A phenylalanine on a β-strand, grouped with other aromatic rings, sat at the heart of the binding site on the bacterial DNA-binding protein HU. Nothing here was measured: every structure and every effect on binding was predicted.

Target sequence: MNKGDLIENVAKNAALSKTKAALAVNEVFDSISSSLKKGKNVSLVGFGTFSVTKRKARNGRNPQTGETIKIKAAKTPKFKAGKGLKEAVSGK

Starting minibinder, 68 residues in three helices: MTQEEMFERAAEAERLIERLEESGRASDMALVTLMIARELFLMSARNPGEVDPDDFEENFEDFRELFQ

The two are predicted to dock like this:
Amino acid sequence: MNKGDLIENVAKNAALSKTKAALAVNEVFDSISSSLKKGKNVSLVGFGTFSVTKRKARNGRNPQTGETIKIKAAKTPKFKAGKGLKEAVSGK
Amino acid sequence: MTQEEMFERAAEAERLIERLEESGRASDMALVTLMIARELFLMSARNPGEVDPDDFEENFEDFRELFQ
């Protein structure tokens, strides 16, 4: 799935024109992406938090061979749902 | 975990969101928020060497738990 497919889904499901859905999706992505690049969380009160988990490069060991392996640095995007979203999705 | 498995996780996220949408319970903002969260799984799947696969799987399991 690409961004265009997401925009069509948003327009259909939220009863927005394609143009309005595209503007909304693009601005949300741009704002979140910019904040994550700066190492800052994006918190949507009542919905959740977008963040990045950062891991430093380090040495580990292969437990089967005993060999030292090099573990690359990583940045893993993450979304953590807030209480309001959890209740809306799972509560009834 | 493979790139293919990461794409499969993103596809499962899409199906979970579709099920929620069909229920009629979710606000527009909730649906948009979850669809953006799914996009993070797609971003990771497109660049698997940049992410920690254990963190990816934990993040997906947390996402899946929302729908239980």

That phenylalanine was target Phe50. Binder helix 2 lay across it and across target Phe29, Phe47 and Phe79, while the following loop and helix 3 met the target strand from Lys75 to Ala81. Each variant was built from the parent sequence, meaning the best design up to that point, and compared with it.

## Variant 1: positions 36 and 38

The substitutions p.Ile36Ala/p.Arg38Tyr both fell in helix 2. Binder Ile36 had rested against target Phe29, Ile32 and Phe50, while Arg38 had no stable partner. If tested, the variant was expected to come out ahead of the starting design, and it became the parent sequence.

Ala36 still met target Phe29 and Phe50, Tyr38 made no lasting contact, and binder Asp28 gained a hydrogen bond to target Asn13. A smaller side chain may have let the helix settle better, though neither substitution was assessed alone.

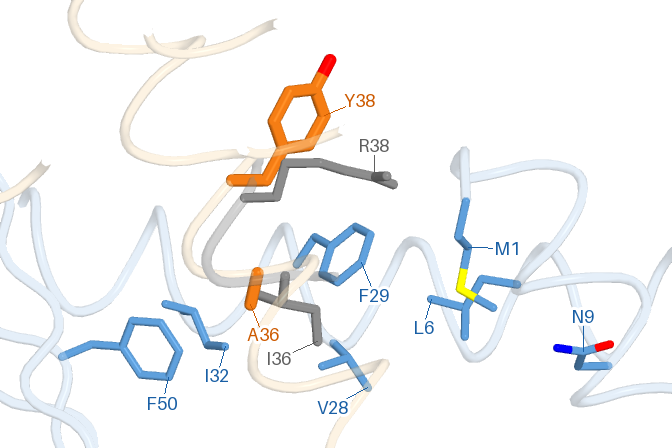
Binder p.Ile36Ala/p.Arg38Tyr, with old side chains gray, new ones orange, and target residues including Phe29, Ile32 and Phe50 blue. Each close-up shows one of several predicted models, with close polar atoms joined by dashes; some don't hold up in repeat predictions, and the text doesn't count them.

## Variant 2: positions 18 and 30

Before p.Glu18Ser/p.Ala30Thr, Glu18 in helix 1 had only grazed target Met1, and Ala30 in helix 2 had brushed target Phe47 and Leu85. On assessment, the binder was predicted to outperform the parent sequence, and both substitutions were kept.

Ser18 lay against target Met1 and hydrogen-bonded to its backbone, and binder Ile17 also reached that methionine. Thr30 packed against target Leu85. Firmer contact at either position could explain the gain.

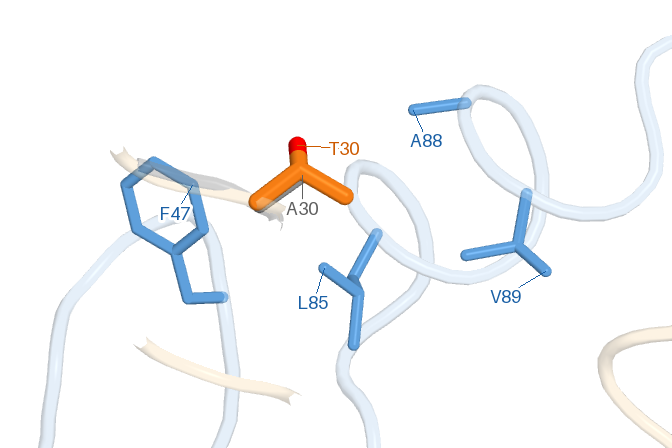
Binder p.Ala30Thr beside target Phe47, Leu85, Ala88 and Val89.

## Variant 3: positions 14 and 39

In p.Glu14Phe/p.Glu39Arg, the replaced glutamates had touched target Met1 from helix 1 and target Phe29 from helix 2, respectively. The binder with this pair underperformed the parent sequence in the prediction.

Phe14 reached target Met1 and Asn2. Arg39 stayed on target Phe29 but brought a positive charge close to target Lys3. Repulsion was a plausible cause, although Phe14 may have contributed.

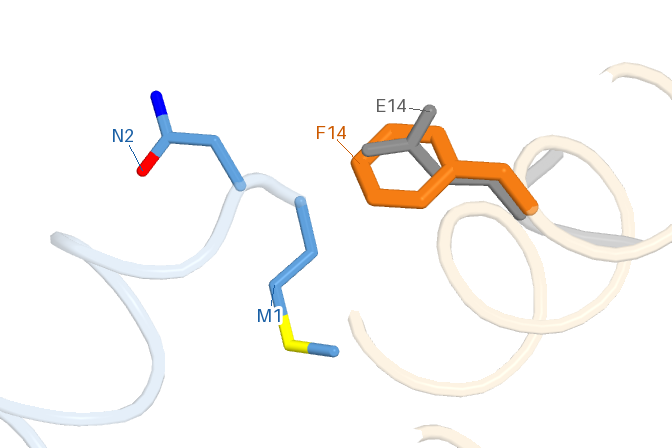
Binder p.Glu14Phe beside target Met1 and Asn2.

## Variant 4: position 59

The substitution p.Asn59Glu changed a helix 3 residue that had hydrogen-bonded to the backbone of target Pro77 and leaned on Lys78. For this variant, predicted binding was far lower.

No reliable bound arrangement emerged. An asparagine amide can donate a hydrogen bond to a backbone carbonyl, whereas a glutamate carboxylate cannot, so an anchor to the strand was probably lost.

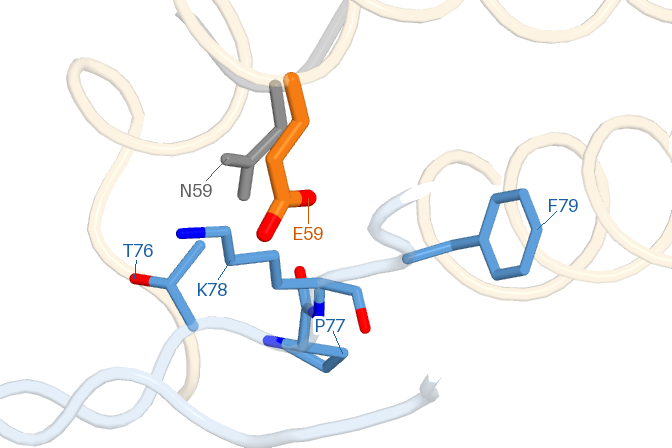
Binder p.Asn59Glu laid onto the parent's pose, near target Pro77 and Lys78.

## Variant 5: position 28

In helix 2, p.Asp28Thr replaced the aspartate that hydrogen-bonded to target Asn13. With this substitution made, the binder was expected to bind better, and it became the parent sequence.

Thr28 kept the hydrogen bond and added contact with target Val10, although binder Ile17 left target Met1. Carrying both a hydroxyl and a methyl group, threonine seemed to suit this meeting of polar and nonpolar surface.

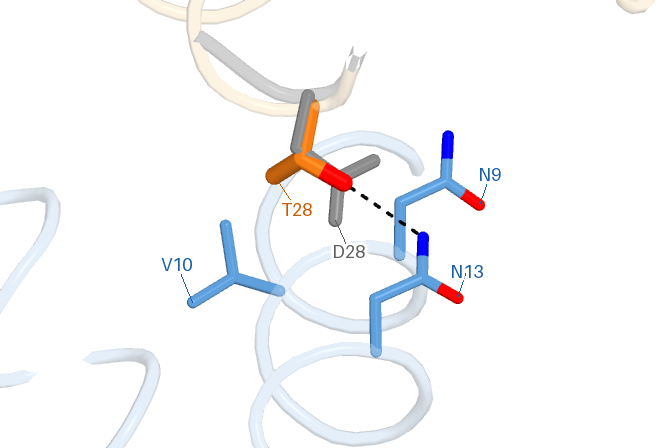
Binder p.Asp28Thr beside target Asn9, Val10 and Asn13.

## Variant 6: position 56

The substitution p.Phe56Arg removed a helix 3 ring that had only skimmed target Thr76. If tested, this variant was expected to fall far behind the parent sequence.

Arg56 found no stable partner. Binder Asp52 gained a salt bridge to target Arg58 and binder Pro53 reached target Ile71, but the backbone hydrogen bond between binder Glu50 and target Lys75 disappeared. Phe56 may have supported the binder's own fold and so positioned the loop.

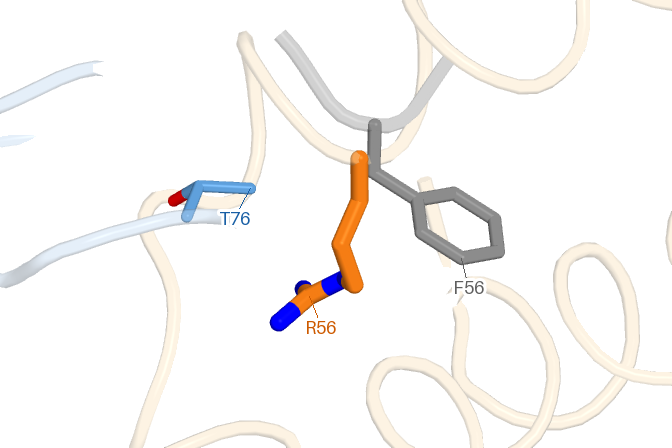
Binder p.Phe56Arg beside target Thr76.

## Variant 7: positions 33 and 43

Both parts of p.Thr33Tyr/p.Met43Gln lay in helix 2. Thr33 had nestled among target Phe47, Phe50 and Phe79, while Met43 scarcely reached target Ser33 and Pro77. Once assessed, the binder was predicted to underperform the parent sequence by a wide margin.

Tyr33 met target Leu44 and Phe47, giving up Phe50 and Phe79, and binder Met29 lost target Phe47. Gln43 only brushed target Ser33. Tyrosine was probably too large for the recess, though its effect was not isolated.

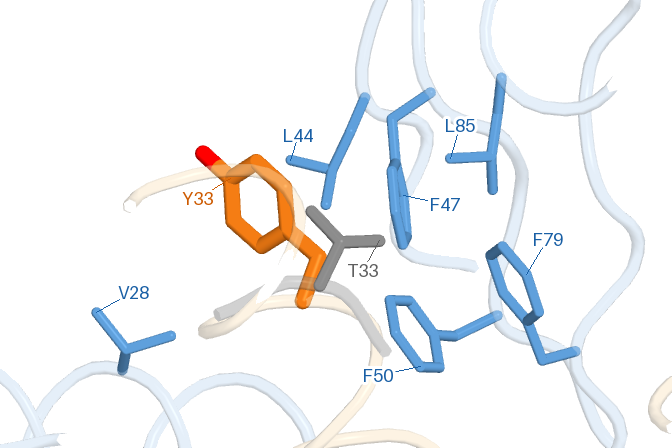
Binder p.Thr33Tyr among target Leu44, Phe47, Phe50 and Phe79.

## Variant 8: positions 44 and 66

The pair p.Ser44Arg/p.Leu66Phe enlarged Ser44 in helix 2, which had lightly touched target Pro77, and Leu66 in helix 3, which had rested on target Ala81 and Lys86. The binder with both was predicted to fall well short of the parent sequence.

It could not be placed reliably on the target, so no new contacts explained the result. Either bulkier side chain might have crowded the interface.

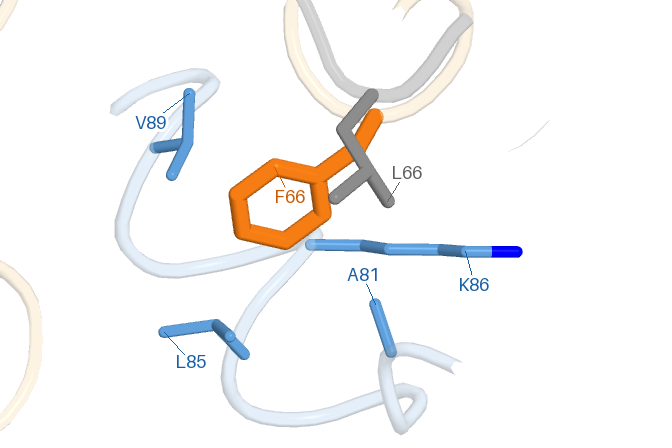
Binder p.Leu66Phe near target Ala81, Leu85, Lys86 and Val89.

## Variant 9: positions 51 and 56

In p.Val51Lys/p.Phe56Leu, both old residues had faced target Thr76, Val51 packing from the loop and Phe56 making marginal contact from helix 3. For this pair, computed binding was much lower.

The modelled complex was too uncertain to interpret. Lost valine packing or weaker support within the binder could each have been responsible.

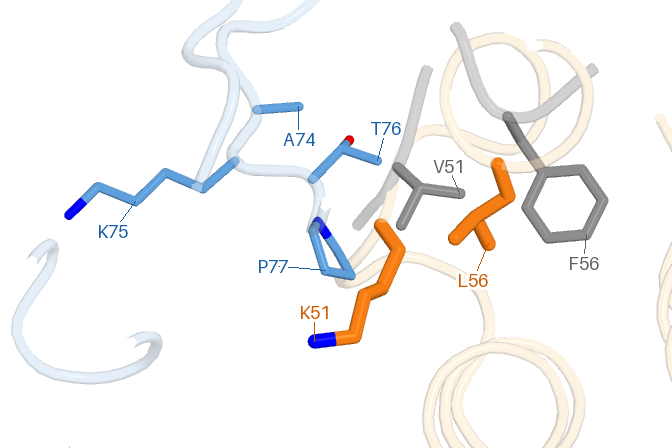
Binder p.Val51Lys/p.Phe56Leu near the target strand from Ala74 to Pro77.

## Variant 10: position 18

In helix 1, p.Ser18Ile replaced the serine that touched target Met1 and hydrogen-bonded to its backbone. If this substitution were made, the binder was expected to bind worse.

Ile18 retained the packing but lost the hydrogen bond, and binder Glu14 slipped off target Met1. A small polar group apparently suited this end of the target chain better than added hydrocarbon.

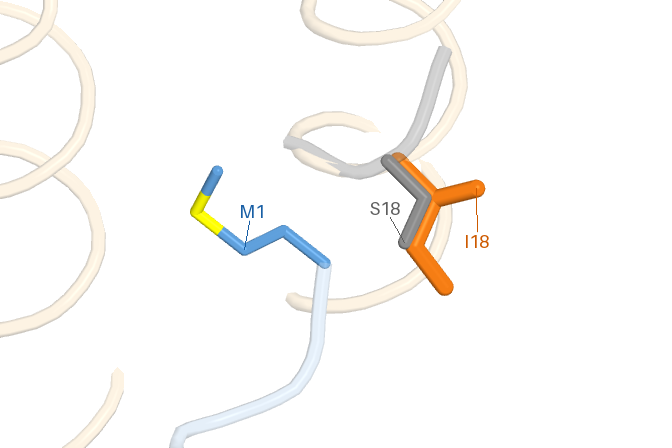
Binder p.Ser18Ile beside target Met1.

## Variant 11: positions 28 and 34

The pair p.Thr28Met/p.Leu34Met altered helix 2, where Thr28 had contacted target Val10 and hydrogen-bonded to Asn13, and binder Leu34 had grazed target Leu85 and Val89. In a test, the variant was expected to trail the parent sequence.

Met28 spread over target Asn9, Val10 and Asn13 without the hydrogen bond, and Met34 packed against target Leu85 and Val89. Binder Arg25 also lost its bond to target Ala88. The extra packing may not have repaid these polar losses.

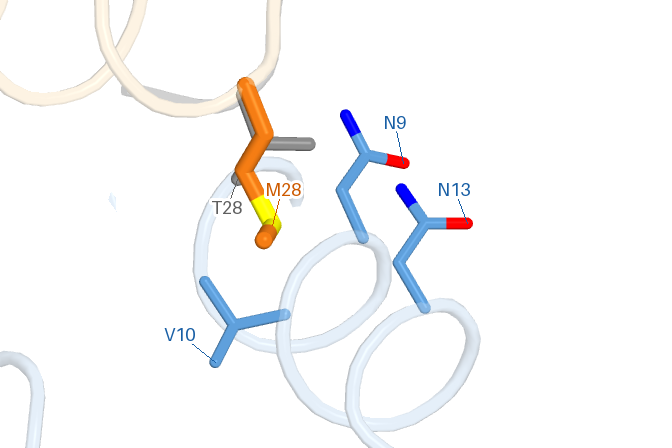
Binder p.Thr28Met beside target Asn9, Val10 and Asn13.

## Variant 12: positions 25 and 33

Before p.Arg25Lys/p.Thr33Phe, loop residue Arg25 had hydrogen-bonded to the backbone of target Ala88 and Val89, and Thr33 had met target Phe47, Phe50 and Phe79. When assessed, the binder was predicted to underperform the parent sequence.

Lys25 only skimmed the target from Ala88 to Gly91. Phe33, like tyrosine earlier, contacted target Leu44 and Phe47 but left Phe50 and Phe79. This again suggested a poorly fitting ring, although lysine's share remained unknown.

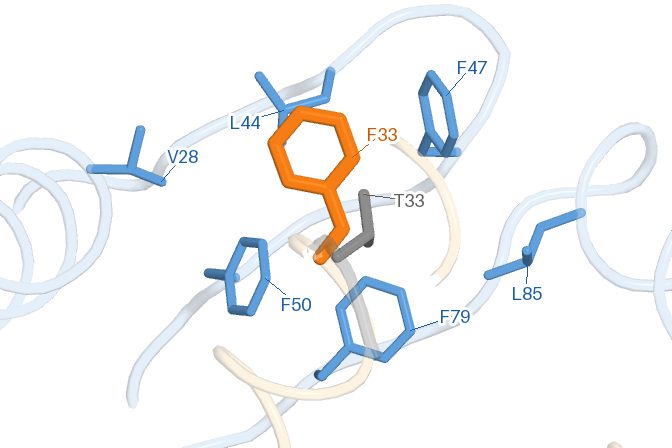
Binder p.Thr33Phe among target Leu44, Phe47, Phe50 and Phe79.

## Variant 13: positions 18 and 35

The pair p.Ser18Asp/p.Met35Gln changed Ser18, hydrogen-bonded to target Met1, and Met35 in helix 2, which had covered target Met1, Asn2 and Leu6. The binder with these substitutions greatly underperformed the parent sequence in the prediction.

Asp18 preserved the serine's contacts, while Gln35 kept target Leu6 but exchanged Met1 and Asn2 for Phe29. A polar amide on nonpolar surface, or the new charge at position 18, could have been costly.

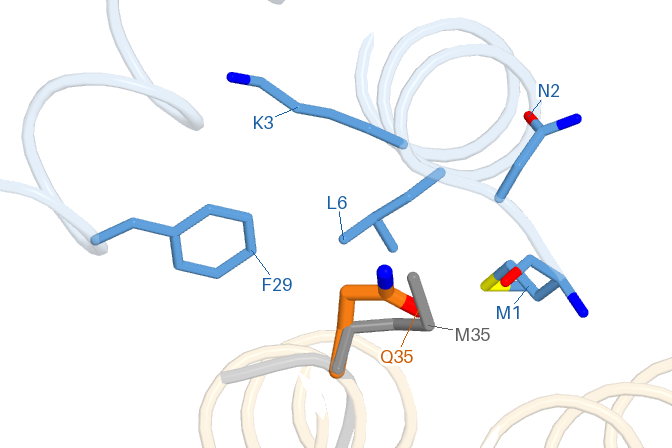
Binder p.Met35Gln near target Met1, Asn2, Leu6 and Phe29.

## Variant 14: position 52

The substitution p.Asp52Asn neutralized a loop residue that had lain against target Arg55 and formed a backbone hydrogen bond with target Thr76. For this variant, predicted binding held about steady, and the parent sequence was retained.

Asn52 kept the hydrogen bond but lost the arginine contact, suggesting that charge mattered little at this position.

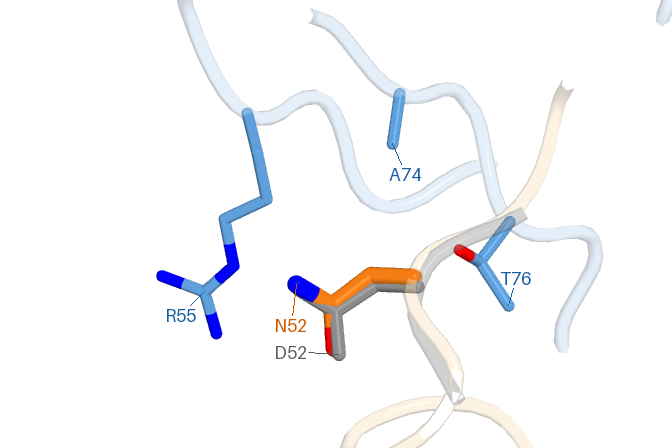
Binder p.Asp52Asn beside target Arg55, Ala74 and Thr76.

## Variant 15: position 33

With p.Thr33Val, a methyl replaced the hydroxyl of the helix 2 residue facing target Phe47, Phe50 and Phe79. With this change made, the binder was expected to bind about equally well, and threonine stayed.

Val33 touched the same rings. Because valine and threonine have nearly the same branched shape, fit appeared more important here than the hydroxyl.

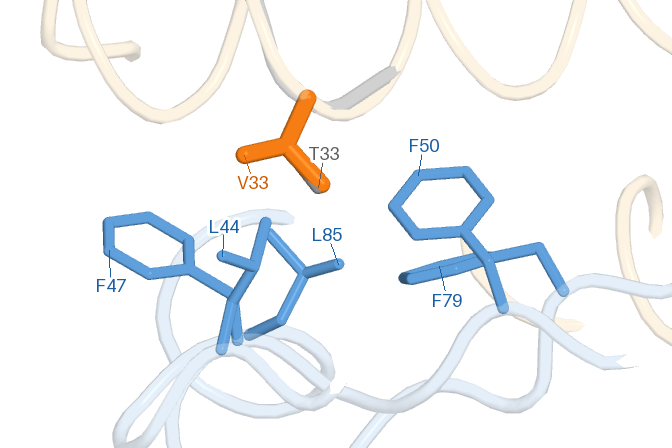
Binder p.Thr33Val among target Phe47, Phe50 and Phe79.

## Variant 16: position 25

The loop substitution p.Arg25Met removed the group that hydrogen-bonded to the backbone of target Ala88 and Val89. If tested, the variant was expected to finish roughly level with the parent sequence, which was kept.

Met25 made only glancing contact with target Val89. The arginine's hydrogen bonds seemed to add little, perhaps because water could replace them. By inference, Phe33 was the likelier liability in variant 12.

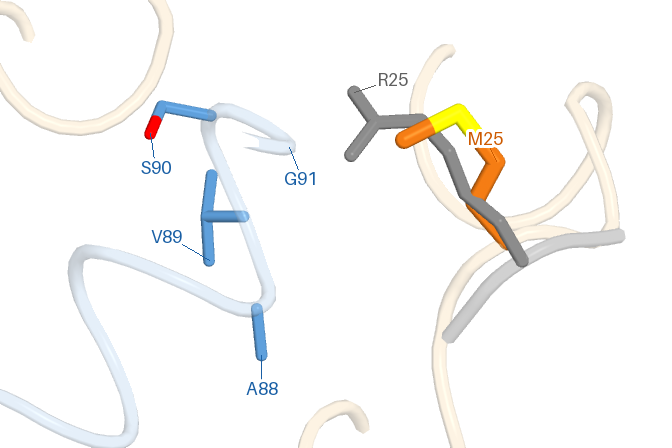
Binder p.Arg25Met beside target Ala88, Val89, Ser90 and Gly91.

## Variant 17: position 37

In helix 2, p.Ala37Glu replaced a methyl side chain that had sat against target Phe79. On assessment, the binder was predicted to perform far below the parent sequence.

No dependable complex was obtained. Glutamate probably lacked room there, and burying its charge against an aromatic ring would also be unfavorable.

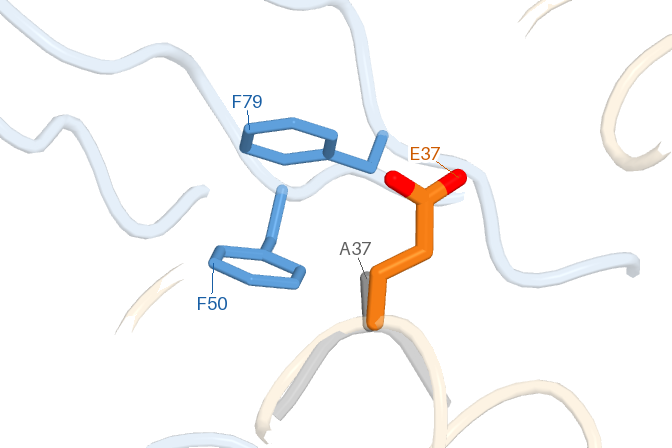
Binder p.Ala37Glu near target Phe50 and Phe79.

## Variant 18: positions 28 and 33

The pair p.Thr28Leu/p.Thr33Tyr replaced helix 2 threonines, the first engaging target Val10 and Asn13, the second target Phe47, Phe50 and Phe79. The binder with both was predicted to underperform the parent sequence severely.

Leu28 touched target Asn9, Val10 and Asn13 without a hydrogen bond, and Tyr33 again met only target Leu44 and Phe47. Both patterns echoed earlier losses, so both may have contributed.

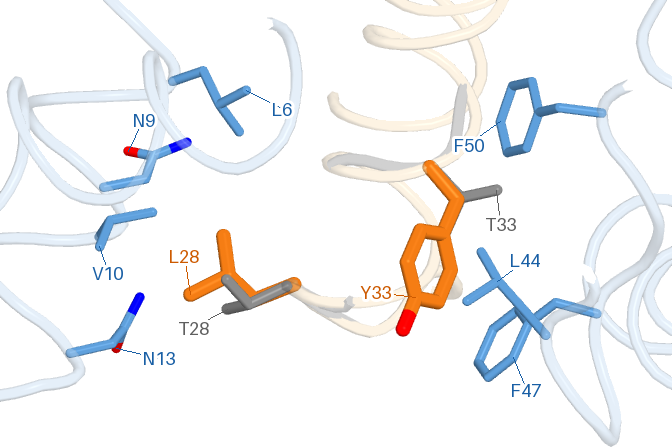
Binder p.Thr28Leu/p.Thr33Tyr near target Val10, Asn13, Leu44, Phe47 and Phe50.

## Variant 19: positions 29 and 34

Before p.Met29Trp/p.Leu34Asp in helix 2, Met29 had rested on target Phe47 and Leu34 had just reached target Leu85 and Val89. For this pair, predicted binding was far lower.

The binder's placement was uncertain, leaving the cause unresolved. Tryptophan may have been too bulky, or aspartate may have destabilized the helix or placed a charge beside nonpolar surface.

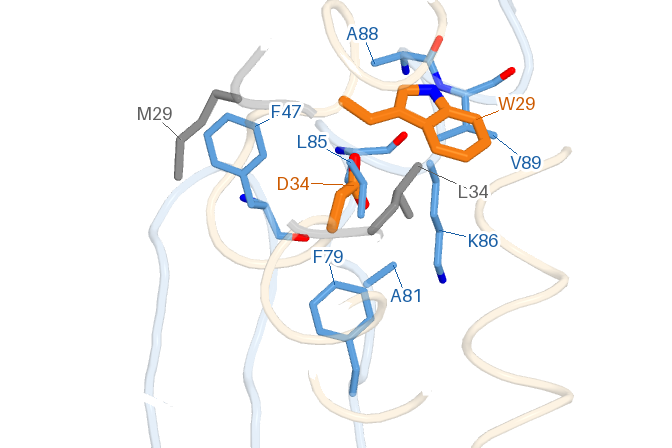
Binder p.Met29Trp/p.Leu34Asp laid onto the parent's pose, near target Phe47, Leu85 and Val89.

## What the predictions favored

The best design was variant 5, carrying p.Glu18Ser/p.Asp28Thr/p.Ala30Thr/p.Ile36Ala/p.Arg38Tyr. It was predicted to bind far better than the starting design, with a confidently modelled interface.

Final sequence: MTQEEMFERAAEAERLISRLEESGRASTMTLVTLMAAYELFLMSARNPGEVDPDDFEENFEDFRELFQ

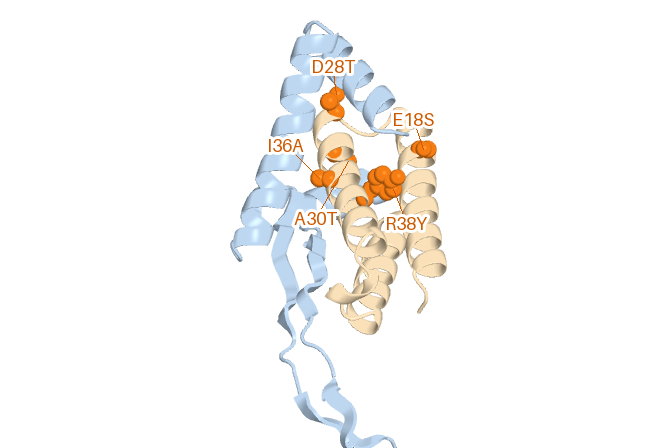
The whole final complex, with the target pale blue, the binder pale orange and side chains that differ from the start as orange spheres.

The predictions favored compact, uncharged side chains where helix 2 crossed the target's phenylalanines: threonine or valine at binder position 33 and alanine at 36 and 37. Around these, binder Met29, Thr30, Met35 and Leu40 covered nonpolar surface. Ala36 and Thr30 each arrived with another substitution, so their individual value remained uncertain.

At the rim, the predictions favored small hydrogen-bonding residues, with Ser18 facing target Met1 and Thr28 facing target Val10 and Asn13. Along the target strand, they favored keeping the amide of binder Asn59 and, less directly, hydrophobic Val51 and Leu66. Binder Phe56 appeared worth preserving despite its slight contact, whereas positions 25 and 52 tolerated neutral replacements.

The changes to avoid, some seen only in pairs, were aromatic rings at binder position 33, glutamate at 37 or 59, arginine at 56 or near target Lys3, polar replacements at binder positions 34 and 35, and larger nonpolar side chains that gave up the hydrogen bonds at 18 and 28.